# Nanobody variants against a PspA-associated domain-containing protein

The target is a PspA-associated domain-containing protein.

Target sequence: MIVRIMGEGQVRLADGHLTELNKLDDELLSEMENGDGPGFRRTLQALLTRVRDLGEPLPDDSLEPSELILPSPDATLDEVRDLLSDDGLIPG

Starting nanobody, numbered sequentially along the chain: EVQLVESGGGLVQPGGSLRLSCAASGFTISNAVMAWFRQAPGKEREGVSGIWVAYDITYYADSVKGRFTISSDNAKNTVYLQMNSLRPEDTAVYYCARLRRRGPIVRFGSEPDYWGKGTLVTVSS

A model of the two together, with the target as the first chain:
Amino acid sequence: MIVRIMGEGQVRLADGHLTELNKLDDELLSEMENGDGPGFRRTLQALLTRVRDLGEPLPDDSLEPSELILPSPDATLDEVRDLLSDDGLIPG
Amino acid sequence: EVQLVESGGGLVQPGGSLRLSCAASGFTISNAVMAWFRQAPGKEREGVSGIWVAYDITYYADSVKGRFTISSDNAKNTVYLQMNSLRPEDTAVYYCARLRRRGPIVRFGSEPDYWGKGTLVTVSS
Repeated sequence: MIVRIMGEGQVRLADGHLTELNKLDDELLSEMENGDGPGFRRTLQALLTRVRDLGEPLPDDSLEPSELILPSPDATLDEVRDLLSDDGLIPG
Repeated sequence: EVQLVESGGGLVQPGGSLRLSCAASGFTISNAVMAWFRQAPGKEREGVSGIWVAYDITYYADSVKGRFTISSDNAKNTVYLQMNSLRPEDTAVYYCARLRRRGPIVRFGSEPDYWGKGTLVTVSS
């Protein structure tokens, strides 16, 4: 699968890693719901490091569409929370 | 109440074009991941195209690449599917959907959490 890290680029990643990425995504969501900024920062860096380590980078001029899109390395809890509001992922 | 209302379906000859619209209400599409699915008679519903509206990042199934274009208009809270070079195998009910997000990761293969009622597209002589 093709994975994009916003503000960084694309990597080719084996589909077998999707379960691990979903678990880290669930951790990020829990940290956002609890207002755990340090936890969110730690989990985001862990997610991005795993993708960089396991993936093969694609050239910057690649035209392949991404199947997964990950937050920028410098994304904050509040910025991501704002993107998730109004689409039903965060209650209330 | 979240609602998705498709329009623009109809009968068209092979090689023709149609533009489908999906008007959303109950939420603002600007942060959503929206998609088109289709279901041919006797077949399973399949993904056609997706868009992460905030960044205009699009995805297409291999069967429609180069022929279909997904787009959005935030002012009208509407998603479009421009379908060109239509073939008889494109005949299906087309559904607009909002894709579920687990958390910060966007995945174009996610299960939808809301569906429209569909609009019929028939490609036939």

All structures and binding outcomes are computed predictions, unconfirmed by measurement.

## 1. W52L and I105L

Predicted affinity after W52L and I105L stands far below that of the starting design, which remains the template. There, W52 in CDR2 rests on target I69, while I105 in CDR3 lies among target L21, L47, L68 and L70 and hydrogen-bonds through its backbone to target D25. The mutant cannot be placed reliably on the target, and neither change can be blamed alone.

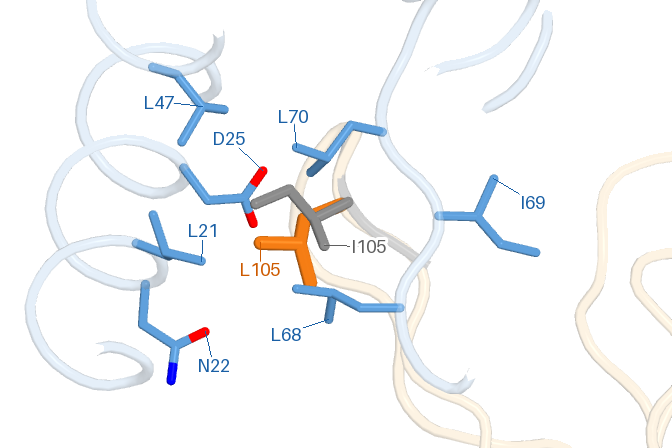
I105L near target L21, D25, L47, L68 and L70, with the old side chain gray, the new one orange and target residues blue. Throughout, dashed lines are the polar contacts of just the one model drawn; the text follows the consensus of the predictions, so the two can differ.

## 2. I105L and R107S

Together, I105L and R107S are expected to weaken binding and are not kept. L105 retains the backbone bond to target D25 but loses target L21 and L47, suggesting that side-chain shape matters in this hydrophobic patch. Also in CDR3, S107 only grazes target L68, against which arginine packs, and binder F108 stops packing against target E67.

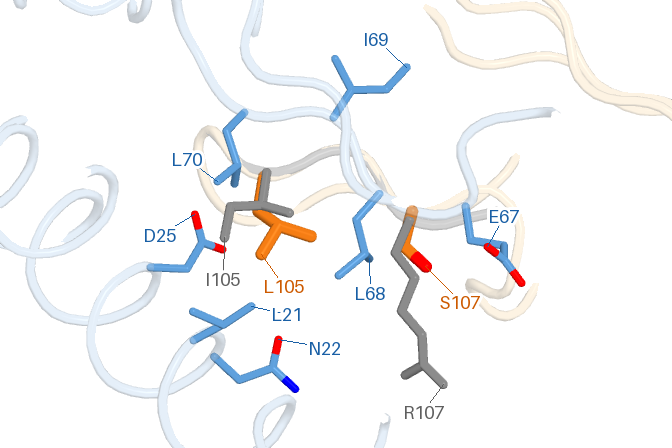
I105L and R107S beside target L21, D25, E67, L68 and L70.

## 3. R101Q and G109L

R101Q and G109L, placed in the template's CDR3, favorably shift predicted binding. Position 101 trades target L84 for L89, and L109 packs against target E67, where glycine has no steady contact. Binder R107 gains a hydrogen bond to target N22 and a salt bridge with target D25. These gains may outweigh the packing that binder N31, P104 and V106 lose with target L83, P71 and I69, respectively. Neither change is tested alone, and both carry forward in the new template.

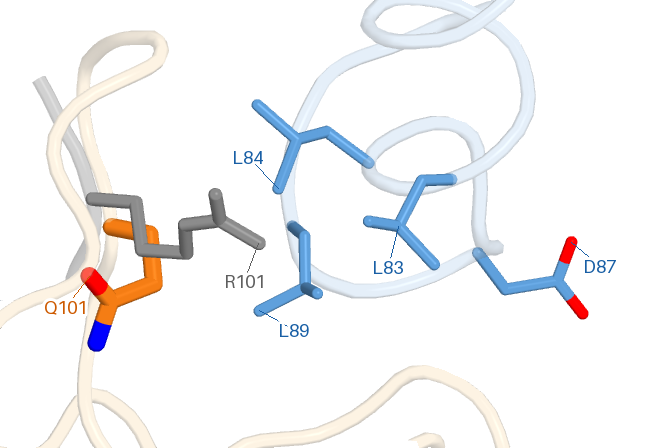
R101Q near target L83, L84, D87 and L89.

## 4. P104A

As modelled, the P104A mutant binds about as strongly as the template. The CDR3 proline contacts target L28, L29, M32 and V80. Alanine keeps L28, adds target P71 and forms a backbone hydrogen bond to target D25, which may offset the lost hydrophobic contact. The template keeps proline.

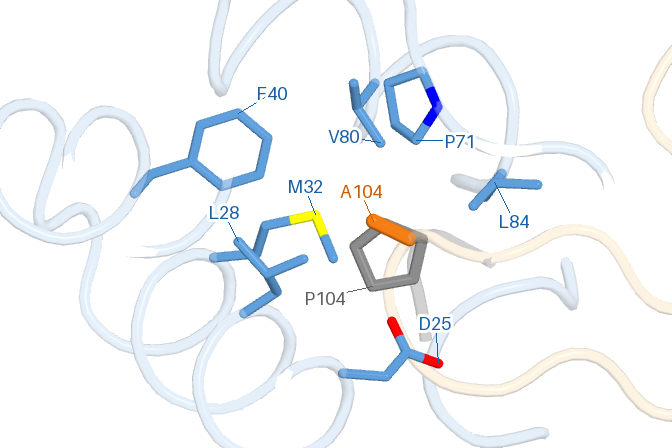
P104A among target D25, L28, M32, P71 and V80.

## 5. W52F

Computed affinity after W52F is level with that of the template. Tryptophan spans target I69 and L83, whereas phenylalanine reaches only L83. Binder N31 and V106 regain target L83 and I69, respectively, perhaps compensating for the smaller ring. The change is not adopted.

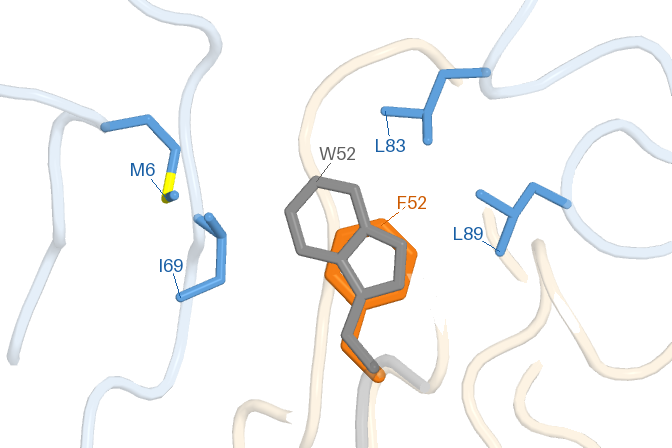
W52F beside target M6, I69, L83 and L89.

## 6. N31H

N31H is expected to leave binding unchanged. In CDR1, asparagine lies against target D86. Histidine keeps that contact, packs against target L83 and hydrogen-bonds to its backbone. The contacts do not explain why this brings no gain, and N31 stays.

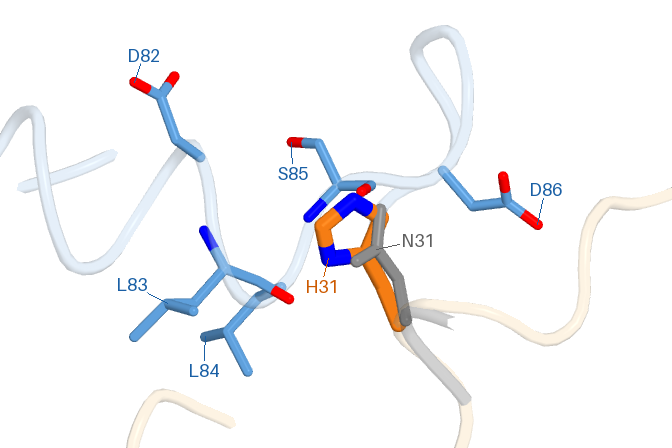
N31H alongside target residues D82 to D86.

## 7. Y59N

Placing Y59N in the template leaves predicted binding where it is. The CDR2 tyrosine rests on target P65 and E67. Asparagine keeps P65 and exchanges the E67 contact for a hydrogen bond to the backbone of target S66, apparently an even trade. Y59 is retained.

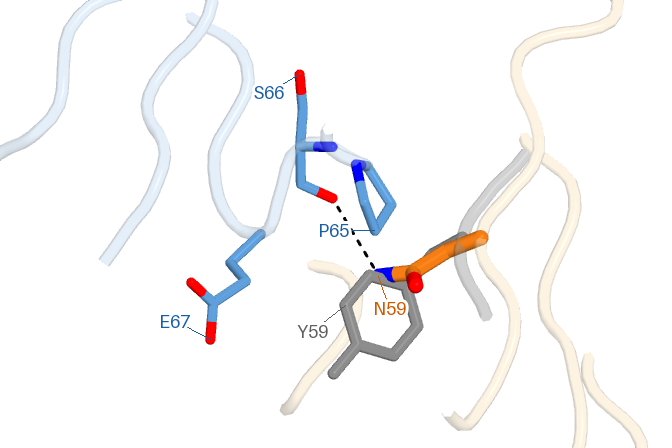
Y59N next to target P65, S66 and E67.

## 8. R102K

The R102K mutant appears, in the prediction, to bind less strongly than the template. R102 in CDR3 forms a salt bridge with target D26, whereas lysine loses it and only brushes target L29 and I90. Since the charge is conserved, the reach and shape of arginine's guanidinium group probably matter. Arginine stays.

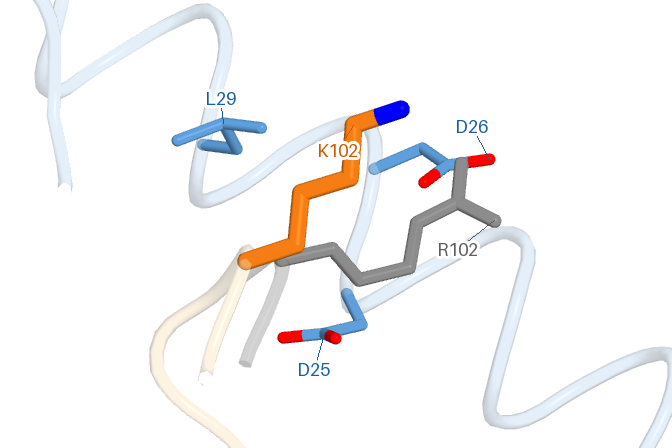
R102K near target D25, D26 and L29.

## 9. R98T and I105P

Predicted affinity after R98T and I105P falls far below that of the template, and both are discarded. In the template's CDR3, R98 only skims target G88, while I105 contacts target D25, L47, L68 and L70. No dependable bound structure emerges for the mutant. Proline lacks a backbone NH to donate to target D25, a plausible cause, although R98T may contribute.

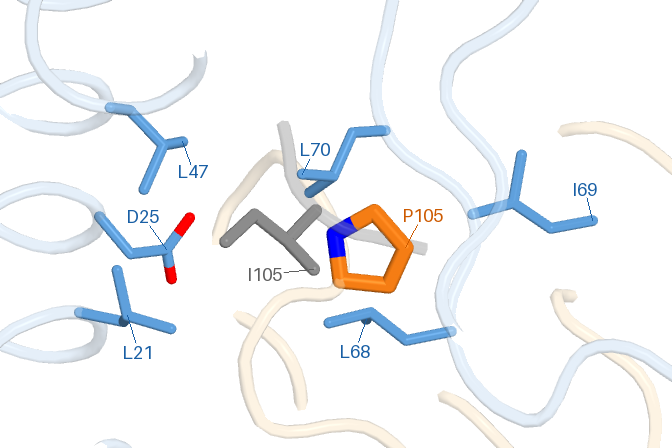
I105P among target L21, D25, L47, L68 and L70.

## 10. W52M and R102N

The expected effect of W52M with R102N is weaker binding, so the template stands. M52 gives up target I69 and scarcely reaches target L83, though binder V106 regains packing with I69. N102 loses the salt bridge with target D26. That loss echoes R102K and may be enough to explain the result, but the share of W52M is unresolved.

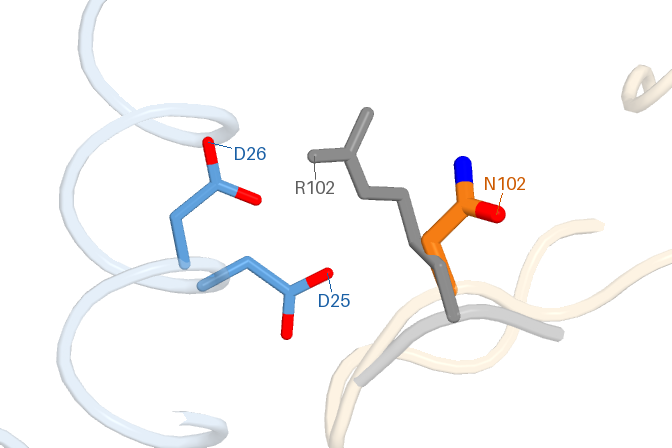
R102N beside target D25 and D26.

## 11. Y59P and R98N

Y59P and R98N, introduced together, cause a large unfavorable shift in predicted binding and are dropped. In the template, Y59 lies against target P65 and E67, and R98 has only marginal contact with target G88. The mutant gives no trustworthy complex to compare. Because asparagine is tolerated at 59, backbone distortion by proline seems likelier than a need for tyrosine, but R98N could also be responsible.

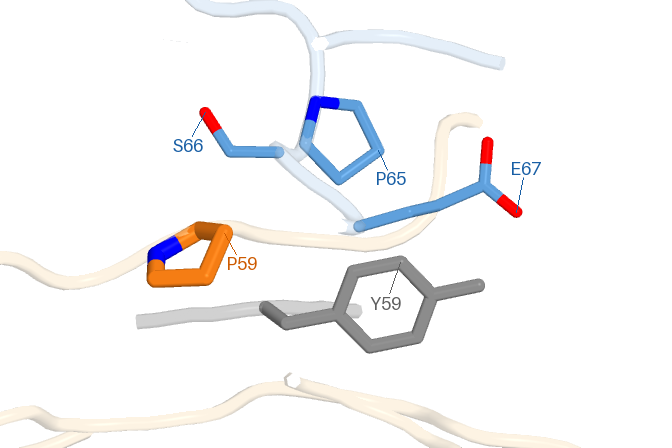
Y59P next to target P65, S66 and E67.

## 12. F108Y

The F108Y mutant is modelled as binding far less strongly than the template and is not kept. F108 in CDR3 makes a backbone-to-backbone hydrogen bond with target E67 and packs against target E67 and I69. With tyrosine, no reliable binding arrangement is found. The only difference is a hydroxyl, so the site may lack room for it or disfavor burying a polar group.

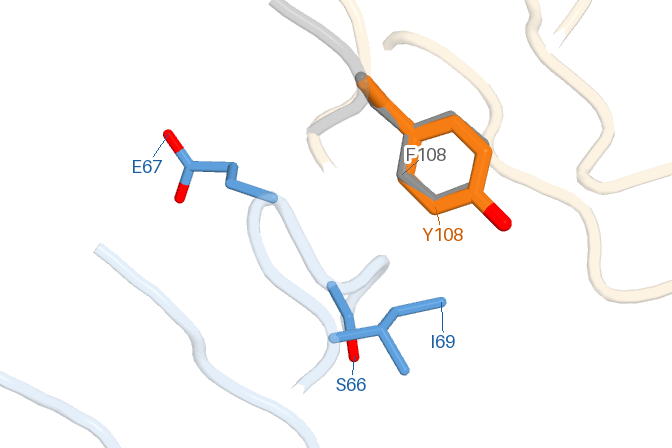
F108Y beside target S66, E67 and I69.

## 13. F108M

Predicted affinity after F108M stands above that of the template. Methionine preserves the backbone bond to target E67 and the packing with target E67 and I69, while binder K65 loses contact with target P65. These contacts do not explain the gain, though a flexible, nonpolar chain may fit more easily than either aromatic ring. This mutant becomes the template.

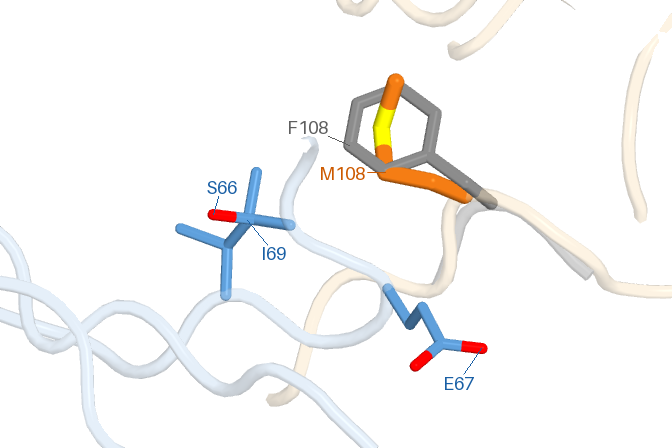
F108M beside target S66, E67 and I69.

## 14. F27L and I105P

F27L with I105P is expected to weaken binding greatly, and neither is retained. F27 in CDR1 only grazes target D87, whereas I105 sits among the target's leucines and bonds to target D25. The mutant's position on the target is uncertain. Both mutants containing I105P behave this way, which points to proline without isolating it.

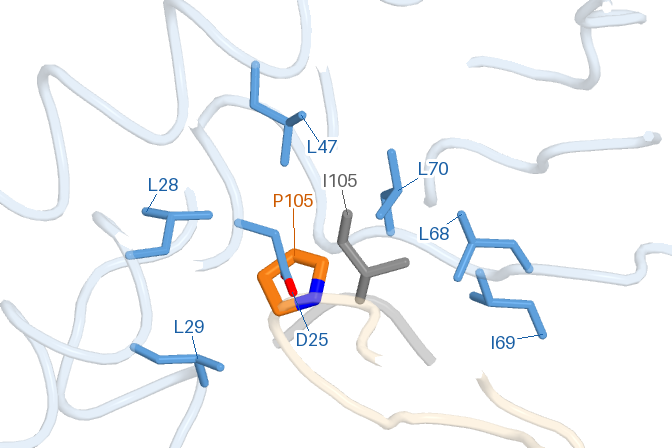
I105P among target D25, L28, L47, L68 and L70.

## 15. R98Y

R98Y, when placed in the template, unfavorably shifts computed binding. Here arginine hydrogen-bonds to the backbone of target D87. Tyrosine also bonds to D87, but binder L109 loses its packing with target E67. The ring may displace CDR3, or positive charge may better suit this acidic target loop. R98 stays.

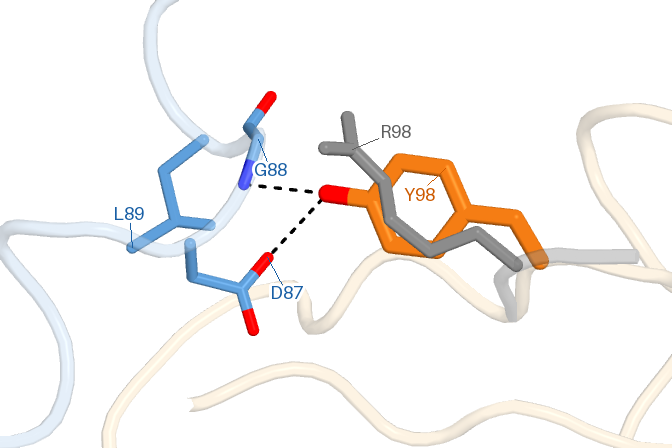
R98Y near target D87, G88 and L89.

## 16. Y55F and R98K

In the model, the mutant with Y55F and R98K seems to bind about as strongly as the template. F55 in CDR2 keeps tyrosine's contacts with target M6 and L83, suggesting that the hydroxyl is dispensable. K98 loses the hydrogen bond to target D87 and hardly contacts it, so charge or flexibility may count for more than that bond. Neither change is adopted.

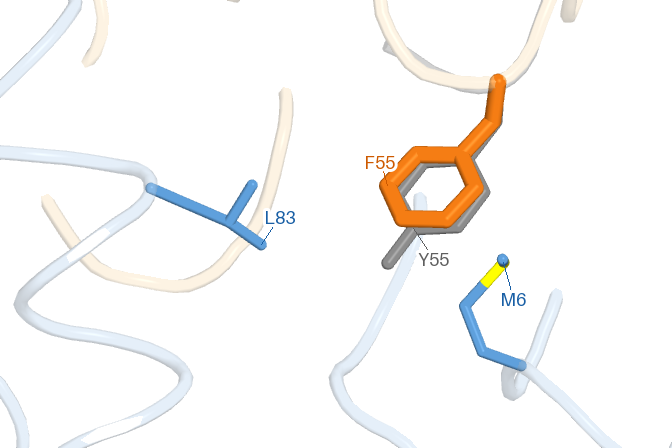
Y55F beside target M6 and L83.

## 17. I105V and L109P

Predicted affinity after I105V and L109P lies far below that of the template, which is retained. The shorter V105 keeps target D25, L68 and L70 but loses target L21 and L47. P109 gives up target E67, and binder M108 stops packing there too. Binder N31 also loses its hydrogen bond to target L83, and binder P104 its contact with target L84. Poorer filling at 105 and a constrained backbone at 109 could both contribute.

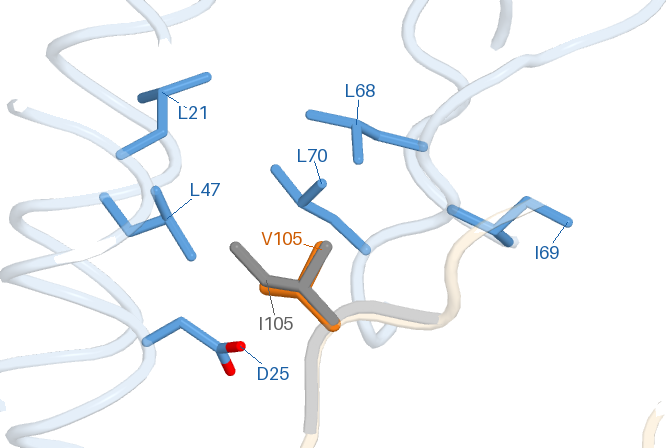
I105V among target L21, D25, L47, L68 and L70.

## Final design

The best design is mutant 13, carrying R101Q, F108M and G109L. Its predicted binding is far better than that of the starting nanobody, and its interface is modelled with moderate confidence.

Final sequence: EVQLVESGGGLVQPGGSLRLSCAASGFTISNAVMAWFRQAPGKEREGVSGIWVAYDITYYADSVKGRFTISSDNAKNTVYLQMNSLRPEDTAVYYCARLRQRGPIVRMLSEPDYWGKGTLVTVSS

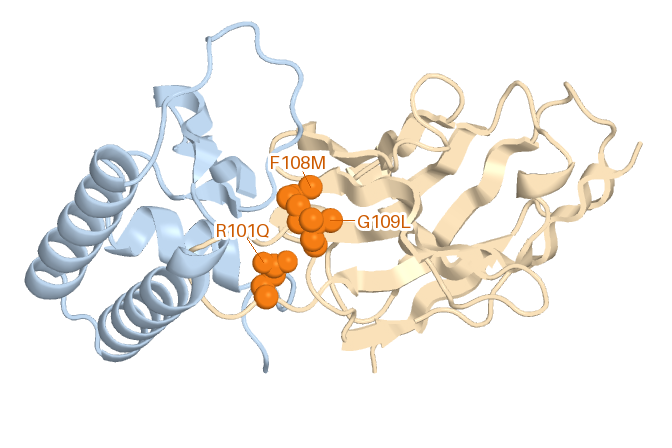
The final complex, with the target pale blue, the binder pale orange and the side chains from R101Q, F108M and G109L as orange spheres.

## What the predictions favor

The predictions favor an interface carried mainly by CDR3. Isoleucine at 105 reaches target L21, L47, L68 and L70, while the backbone at binder positions 105, 106 and 108 bonds to target D25, I69 and E67, respectively. Arginines at 102 and 107 pair with target D26 and D25. Flexible, nonpolar methionine is preferred at 108, and Q101 with L109 is favored as a pair. Position 98 appears to suit a long, positively charged side chain.

In CDR2, W52, Y55 and I57 cover the hydrophobic target residues M6, I69 and L83, with phenylalanine tolerated at 52 and, alongside R98K, at 55. N31H, Y59N and P104A are also tolerated, without benefit.

The predictions disfavor tyrosine at 98, lysine at 102 and especially tyrosine at 108. They also argue against replacing I105 with leucine, valine or proline, and against proline at 59 or 109, although that evidence comes only from paired changes.